Scientist: One loop glutamate stands out at this site, meeting both charged and aromatic side chains from a 70-residue minibinder. It belongs to the target, an AAA family ATPase from Bradyrhizobium.

The target sequence: MEEFAAADNVRLDEYADRGRRPPAYAAITPAVWKGTQPEQQCWLATGRVPSGDLTIMSGNGGSGKTEVATQLLVNVAAGRPDWLGCVIEPGPALFLSCEEPEHNIRDRVERICRHRCIDPYNLPDLHMVFPDLESTWLVHAGKDGRLSRAPLLNWLEAWIVQHKPSLVVIDNVAAVFDGDAIARRQVRAFLAMLRKTARDHDTAIVLLDHPSVRGMADGSGTANSVDWRNSVRSMLHLSDPEKDDPDARTLTVTKSNYGRTGEKVTLRWEGLTFTTAMAGETSSYRAAADRDIEDLFLRLLDKRNAQGRPVHGKTAKGSAPAEFVLDPEAAGVTAEAFRKGMERLFARGAIRNVETGSPSKRRQHIERVTP

The starting binder: EELDPTGFPPDESRARRRLRRELRERWAAAARRTGGRLSPASRAEFASLFRFLRGSPQSAEELAPRVRAV

In silico complex, binder last:
């Protein structure tokens, strides 16, 4: 008799009644908004990648989606204002690279940096991790179809808490999701977890994925099923190479709850990186890169002249391009890029040739033209 | 009152988001004026302000003059 009374310090009706209590919500009316401005979406990359949410970037193998994502990572970490024609927010960035060996990522980072005149060895805000191939899972599906956390997810969340990144890129779904990509419940749980992480830490998460053949055929860029599309508010798709122009790609906003769906940008592979394509014309970003090289040239020129170690503009030993490529400040800029920059500086009269010495021992060197 | 998911009171969180948007507009404008070639010092100041708005104990009110100076 007493066993029922002693065992029920929590009465059954009291226990059951807990789930019936209404939450303590306070409804509001529009009057509470008077005198304030509506909040607007913050972007990691304007129109393409919202801050505080998950974006899926889809693309087949060989499309270049890891290249495009690595360009974003590098520019965010380097404090550059642009990525493929849109404004981006600077800050710490993490690449969770679960697909490719480290040396492939190194090659890609170094090429992007060379093209953008960034010193790859002074990029403290670019963080990369290369988990062991047997340990890339963020989640596992059990026999009952429920997802459980893998150790790498705990590491990722702790890293995000500690470093407060602007951007996390995860390469890719197949490496991190140990579940059934067409199982609605598993897909929703996985994506909701990543979206919550992004929201709670005010970071942008970009998840790389390979679309199914059906998704490619209908142009949706849907990763594996309709459930992937329905479970996120932001999707990008990188097209396959064009048959008639294998260096061209299109990056499309295929879903956006925050901006315009359907926006596109044409990309072109230009030997080192993808750039935004211009119809035979220099873009504003190409012109900015050209001016960066010209400014570097002038800085190195002033340095050499101040040291009494002048350089010349000819194609011989001691030329400015040949000497400047050896300077640590050159940051991987090639001799050809310096030569082209030198030609542009001569063409606009910013530098000139100066002759010195006796008639039998004349030498030429370059000086900056000052007003 | 309760903190929102970012760990700040709701009023502070709203103020930080407004200030971050203002900072972003100034960032975009600076990028356009310079053709993407901001000085290293300017880039560092913008990056520092964005980082502070994400997680610094300094309030939006304390950060606002620095944002408006760039």
């Amino acid at each position: 008799m007493e066993e029922f009374a002693a065992a029920d310090n929590v009465r059954l009706d009291e226990y059951a009644d807990r789930g019936r209590r209404p939450p303590a919500y306070a409804a509001i009316t529009p009057a509470v908004w008077k005198g304030t401005q509506p909040e607007q979406q913050c972007w990691l990359a304007t129109g393409r990648v919202p801050s505080g949410d998950l974006t899926i970037m889809s693309g087949n193998g060989g499309s270049g989606k890891t290249e495009v994502a690595t360009q974003l990572l590098v520019n965010v970490a380097a404090g550059r204002p642009d990525w493929l024609g849109c404004v981006i927010e600077p800050g710490p960035a993490l690449f969770l690279s679960c697909e490719e060996p480290e040396h492939n990522i190194r090659d890609r980072v170094e090429r992007i940096c060379r093209h953008r005149c960034i010193d790859p060895y002074n990029l403290p805000d670019l963080h990369m991790v290369f988990p062991d191939l047997e340990s890339t899972w963020l989640v596992h599906a059990g026999k009952d179809g429920r997802l459980s956390r893998a150790p790498l997810l705990n590491w990722l969340e702790a890293w995000i808490v500690q470093h407060k990144p602007s951007l996390v890129v995860i390469d890719n779904v197949a490496a991190v999701f140990d579940g059934d990509a067409i199982a609605r419940r598993q897909v929703r749980a996985f994506l909701a977890m990543l979206r919550k992480t992004a929201r709670d830490h005010d970071t942008a998460i970009v998840l790389l994925d390979h679309p199914s053949v059906r998704g490619m055929a209908d142009g949706s860029g849907t990763a594996n099923s309709v459930d992937w599309r329905n479970s996120v508010r932001s999707m990008l798709h990188l097209s396959d190479p064009e048959k008639d122009d294998p260096d061209a790609r299109t990056l499309t906003v295929t879903k956006s709850n925050y901006g315009r769906t359907g926006e596109k940008v044409t990309l072109r592979w230009e030997g080192l990186t993808f750039t935004t394509a211009m119809a035979g014309e220099t873009s504003s970003y190409r012109a900015a890169a050209d001016r960066d090289i010209e400014d570097l040239f002038l800085r190195l020129l002033d340095k050499r002249n101040a040291q009494g170690r002048p350089v010349h503009g000819k194609t011989a030993k001691g030329s400015a391009p040949a000497e400047f490529v050896l300077d640590p400040e050159a940051a991987g800029v090639t001799a050809e890029a310096f030569r082209k920059g030198m030609e542009r500086l001569f063409a606009r009269g910013a530098i000139r040739n100066v002759e010195t010495g006796s008639p039998s021992k004349r030498r030429q060197h370059i000086e900056r033209v000052t007003p | 009152e309760e903190l929102d998911p970012t760990g700040f009171p709701p009023d502070e969180s709203r103020a930080r988001r407004r200030l971050r948007r203002e900072l972003r507009e100034r960032w975009a404008a600076a990028a356009r004026r310079t053709g993407g070639r901001l000085s290293p010092a300017s880039r560092a100041e913008f990056a520092s302000l964005f980082r502070f708005l994400r997680g610094s104990p300094q309030s939006a009110e304390e950060l606002a003059p620095r944002v408006r100076a760039v």

Colleague: All the structures and binding changes here are computed, and it would take experiments to confirm them.

Scientist: We compare each step with the incumbent, the best design so far. Binder Phe50 rests against target Glu89 and Pro90. Does phenylalanine 50 to tyrosine help or harm?

Colleague: It harms predicted binding, so Phe50 stays. Tyrosine touches the same residues, while binder Arg37 loses its salt bridge to target Asp295. The local contacts don't explain the penalty.

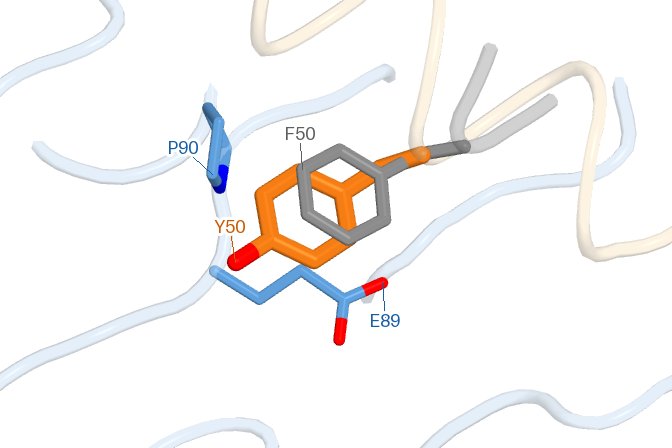
Phenylalanine 50 to tyrosine, with the old side chain gray, the new one orange, and target Glu89 and Pro90 blue. In every panel, a dashed line is a polar contact in that particular model; a bond that most other predictions lack is treated as absent in the text.

Scientist: Binder Arg54 forms a salt bridge with target Glu89 and hydrogen-bonds to Ser166 and the Lys164 backbone. True or false: arginine 54 to tyrosine favors binding.

Colleague: False; it is predicted to disfavor binding strongly. Tyrosine hydrogen-bonds to Glu89 and Ser166, but the binder shifts, and the lost charge pairing probably matters. Arg54 remains.

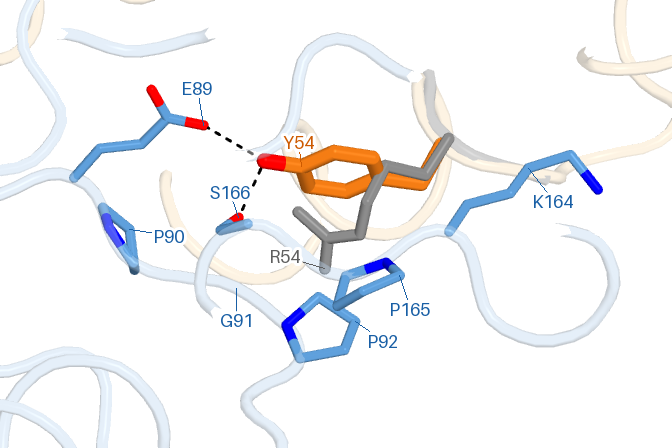
Arginine 54 to tyrosine near target Glu89, Lys164 and Ser166, with the old binder overlaid on the new pose.

Scientist: Binder Arg51 touches target Pro92 and pairs with Asp125. What happens with arginine 51 to isoleucine?

Colleague: Predicted binding increases, making this the incumbent. Isoleucine gives up the salt bridge but keeps Pro92, whose nonpolar ring may prefer a compact hydrophobic neighbor. The backbone of binder Thr6 also gains a hydrogen bond to target Lys164.

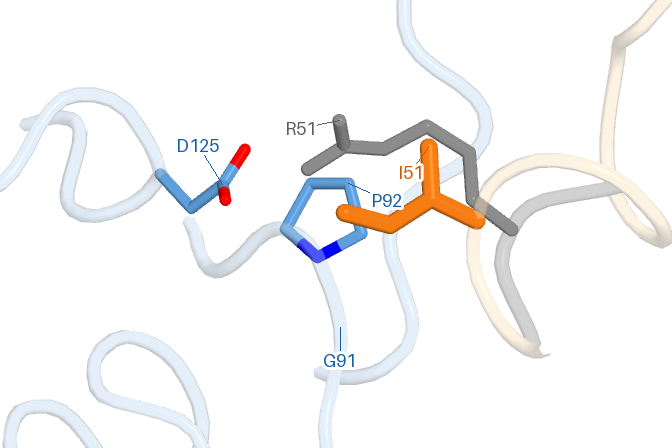
Arginine 51 to isoleucine beside target Gly91, Pro92 and Asp125.

Scientist: Next come serine 13 to arginine and proline 40 to serine, one in each binder helix. Neither old residue steadily touches the target. In what direction, if any, does binding move?

Colleague: Sharply downward in the predictions, so neither is kept. Ser40 hydrogen-bonds to target Asp295, while Arg13 finds no steady partner. This step alone cannot separate their effects.

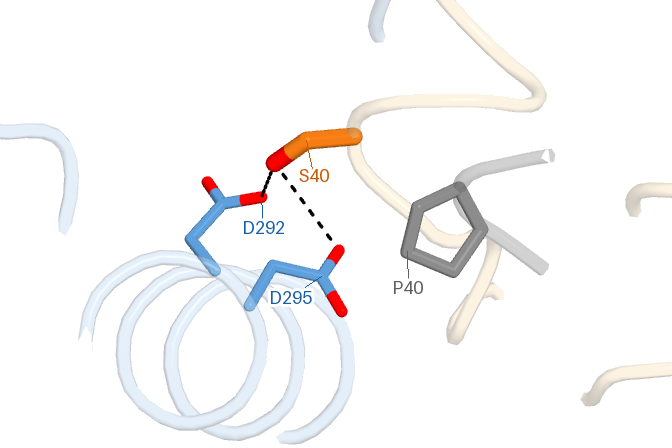
Proline 40 to serine beside target Asp292 and Asp295.

Scientist: Does serine 13 to arginine alone improve the fit?

Colleague: No, modelled binding worsens greatly, so this edit could account for the previous drop. Arg13 still has no steady target contact. Perhaps another positive charge unsettles an arginine-rich helix, but the contacts don't establish a cause. Ser13 stays.

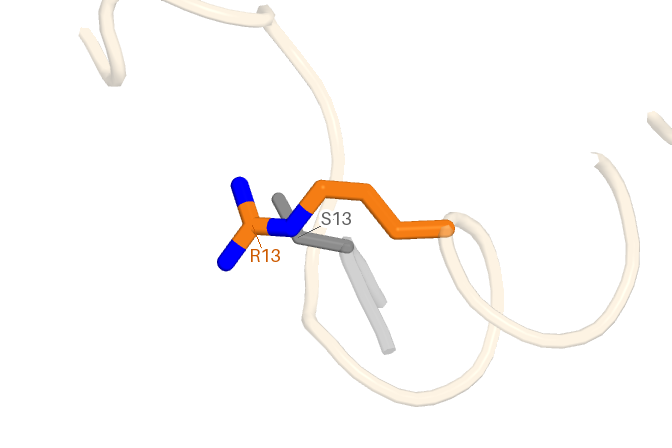
Serine 13 to arginine, with no target residue close enough to draw.

Scientist: Binder Arg54 now pairs with target Glu89, lies along Lys164 through Ser166, and hydrogen-bonds to Ser166 and the Pro165 and Asp202 backbones. If the incumbent acquires arginine 54 to leucine, where does binding go?

Colleague: Far downward, by prediction, and the binder cannot be placed reliably. Leucine's side chain offers neither charge nor hydrogen bonds. Taken with tyrosine, this suggests the site needs arginine's charged tip, which is retained.

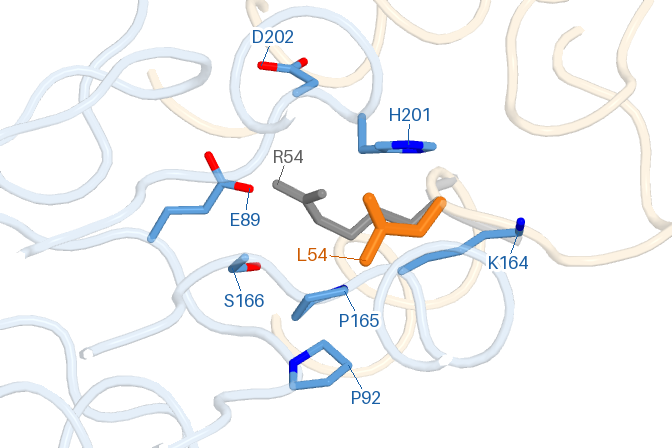
Arginine 54 to leucine, overlaid on the earlier pose near target Glu89, Pro165, Ser166 and Asp202.

Scientist: Binder Arg37, in the loop between the helices, now touches just target Ala288. Tell me plainly whether arginine 37 to glycine helps or harms.

Colleague: It helps predicted binding and joins the incumbent. Glycine only grazes target Ala288 and Arg291. It may relieve repulsion near Arg291, or let the loop turn more easily.

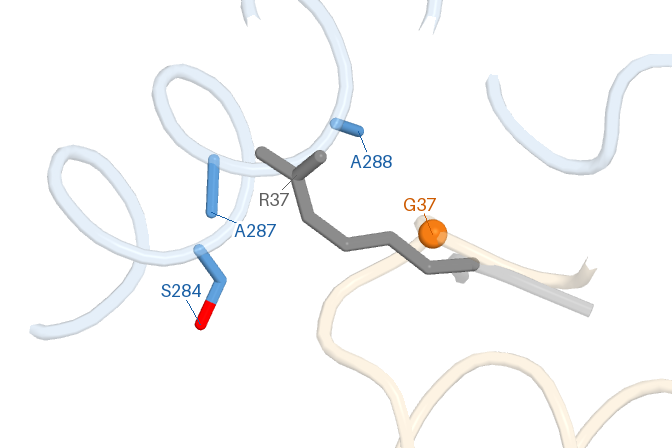
Arginine 37 to glycine near target Ser284, Ala287 and Ala288.

Scientist: Binder Pro40 now sits against target Asp295. True or false: proline 40 to serine, by itself, favors binding.

Colleague: False; computed binding weakens, so Pro40 stays. Serine hydrogen-bonds to target Asp292 and, through its backbone, to Asp295. Proline's rigidity near the start of the helix may be worth more than those bonds.

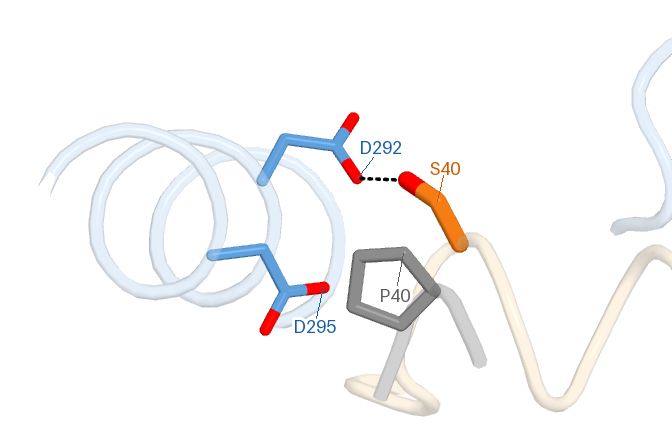
Proline 40 to serine near target Asp292 and Asp295.

Scientist: Binder Arg17, in the first helix, makes a salt bridge with target Glu39. What follows from arginine 17 to histidine?

Colleague: Expected binding decreases steeply, and no dependable bound arrangement emerges. Histidine is shorter and mostly neutral, so it probably cannot sustain that bridge. The incumbent stands.

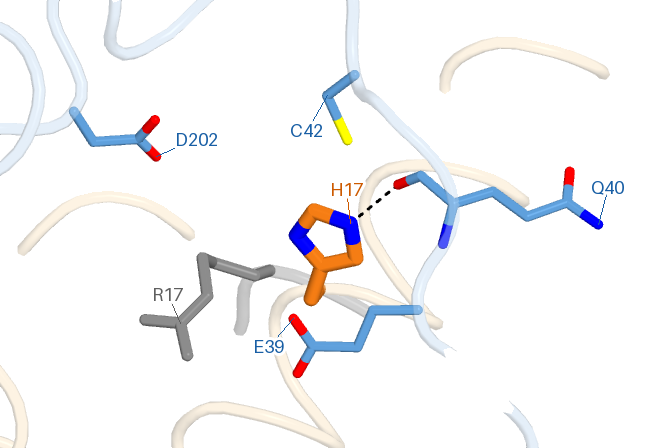
Arginine 17 to histidine, overlaid on the earlier pose near target Glu39, Gln40, Cys42 and Asp202.

Scientist: Binder Thr6 touches target His201, and its backbone hydrogen-bonds to Lys164; binder Ser13 has no steady partner. Which way do threonine 6 to serine and serine 13 to arginine together move binding?

Colleague: A long way down in the predictions, and both are dropped. Neither new residue holds a target contact. Losing threonine's methyl may loosen the loop, but Arg13 is already damaging alone, so Ser6's share is unknown.

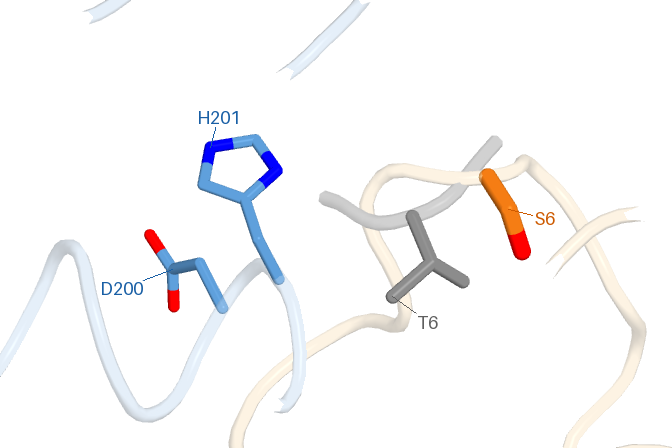
Threonine 6 to serine near target Asp200 and His201.

Scientist: Binder Arg14 only brushes target Glu39. Does arginine 14 to alanine improve complementarity?

Colleague: No, predicted binding becomes much worse, so Arg14 remains. Alanine makes no lasting contact. Longer-range attraction to Glu39 might matter, though so faint a contact doesn't explain so large a loss.

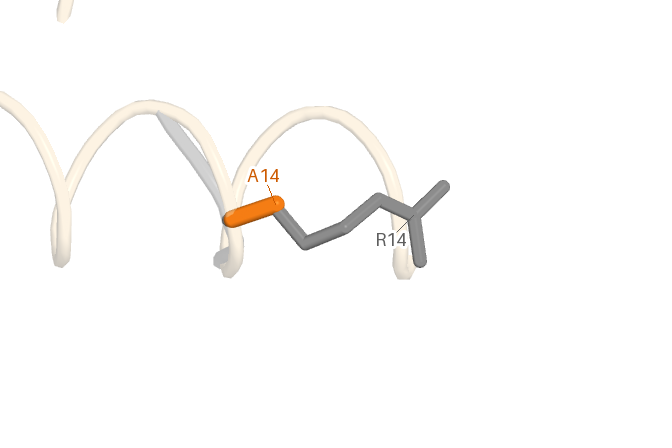
Arginine 14 to alanine, with the old binder overlaid on the new pose and no target residue near enough to draw.

Scientist: Binder Trp27 nestles against target Gly79, Arg80, Pro81 and Pro90, and hydrogen-bonds to the Ile88 backbone. Supposing tryptophan 27 to phenylalanine, where does binding go?

Colleague: Downward, the predictions say. Phenylalanine keeps only the proline contacts, probably because it is smaller and lacks tryptophan's ring NH donor. Trp27 is retained.

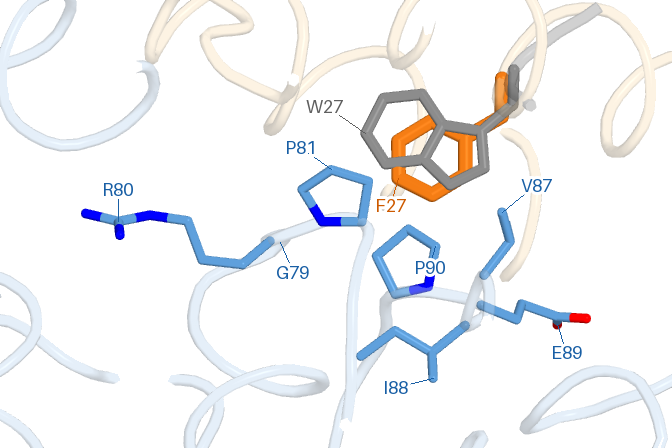
Tryptophan 27 to phenylalanine among target Gly79, Arg80, Pro81, Ile88 and Pro90.

Scientist: Binder Pro5 touches target Asp200, and binder Arg24 hydrogen-bonds to the backbone of target Trp43. Do proline 5 to alanine and arginine 24 to phenylalanine together help or harm?

Colleague: They help modelled binding, and both carry forward. Ala5 still touches Asp200, while Phe24 lies across target Val87, Ile88 and Glu89. Covering that partly nonpolar stretch is a plausible benefit, but neither edit can take sole credit.

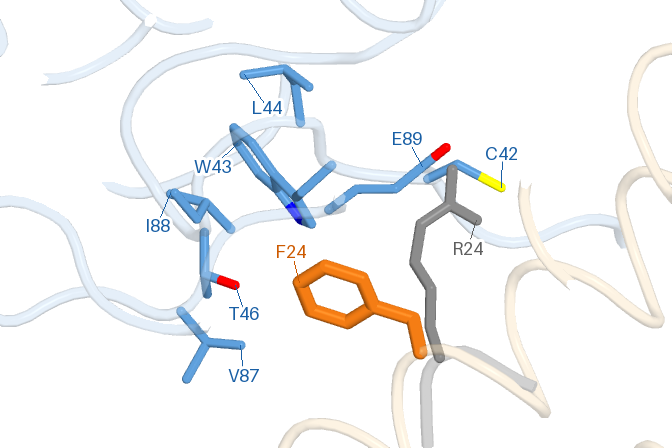
Arginine 24 to phenylalanine near target Trp43, Val87, Ile88 and Glu89.

Scientist: With that ring spanning target Val87 through Glu89, true or false: phenylalanine 24 to valine favors binding.

Colleague: False; predicted binding falls sharply. Valine reaches only Glu89, suggesting that a hydrophobic side chain here also needs size. Phe24 stays.

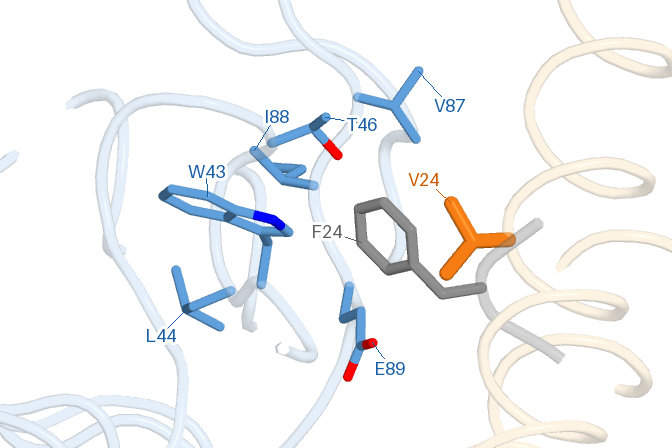
Phenylalanine 24 to valine near target Val87, Ile88 and Glu89.

Scientist: Binder Arg21 hydrogen-bonds to target Gln40 and the Gln41 backbone, and binder Ala31 meets target Pro81. What happens with arginine 21 to isoleucine plus alanine 31 to valine?

Colleague: Computed binding decreases greatly, leaving the binder's placement uncertain, and neither edit is kept. Isoleucine cannot make those hydrogen bonds, and valine might crowd Pro81. Either or both could be responsible.

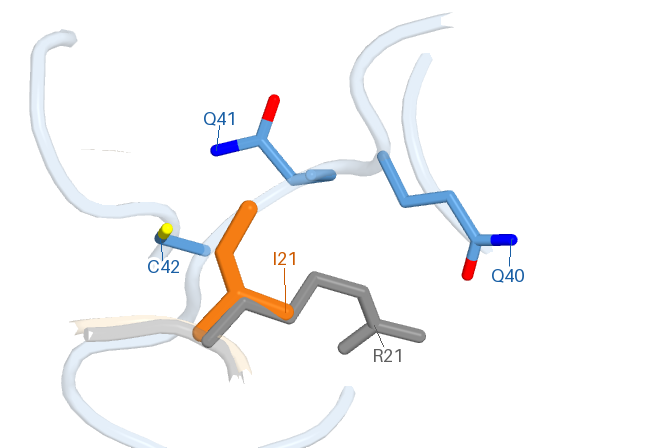
Arginine 21 to isoleucine, overlaid on the earlier pose near target Gln40, Gln41 and Cys42.

Scientist: Which design comes out best overall?

Colleague: The one combining arginine 51 to isoleucine, arginine 37 to glycine, proline 5 to alanine and arginine 24 to phenylalanine. It is predicted to bind far better than the start, with a confidently modelled interface.

Its sequence: EELDATGFPPDESRARRRLRRELFERWAAAARRTGGGLSPASRAEFASLFIFLRGSPQSAEELAPRVRAV

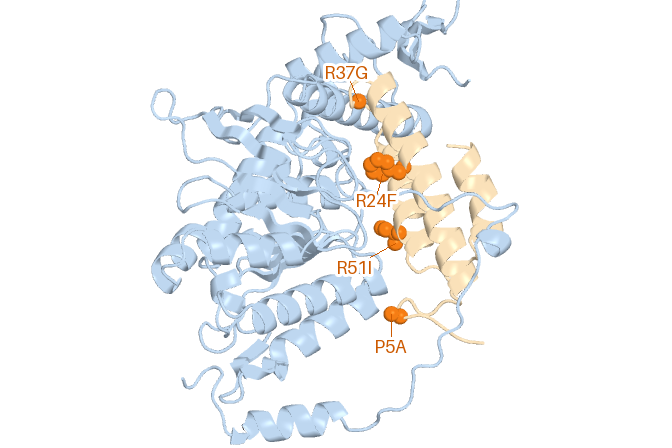
The final complex, with the target pale blue, the binder pale orange, and side chains that differ from the start as orange spheres.

Scientist: So what does this target want from a binder?

Colleague: The predictions favor arginines where they reach acidic groups or hydrogen-bond acceptors: binder Arg54 at target Glu89 and the nearby backbone, and binder Arg17 at target Glu39. Binder Arg20 bridges target Glu89 and Asp202, and binder Arg21 engages target Gln40, though no step isolates either one.

They also favor nonpolar cover along target Val87 through Pro92. On the binder, that means a large ring at 24, tryptophan at 27, phenylalanine rather than tyrosine at 50, and isoleucine at 51. Facing the target's helix around Arg291, they prefer a flexible glycine at binder position 37 and a rigid proline at 40.

They disfavor shrinking the binder's rings at 24 and 27, or giving up the charge at 17 and 54. They also penalize adding arginine at 13 or removing it at 14, so a position with little direct contact is not necessarily free to change.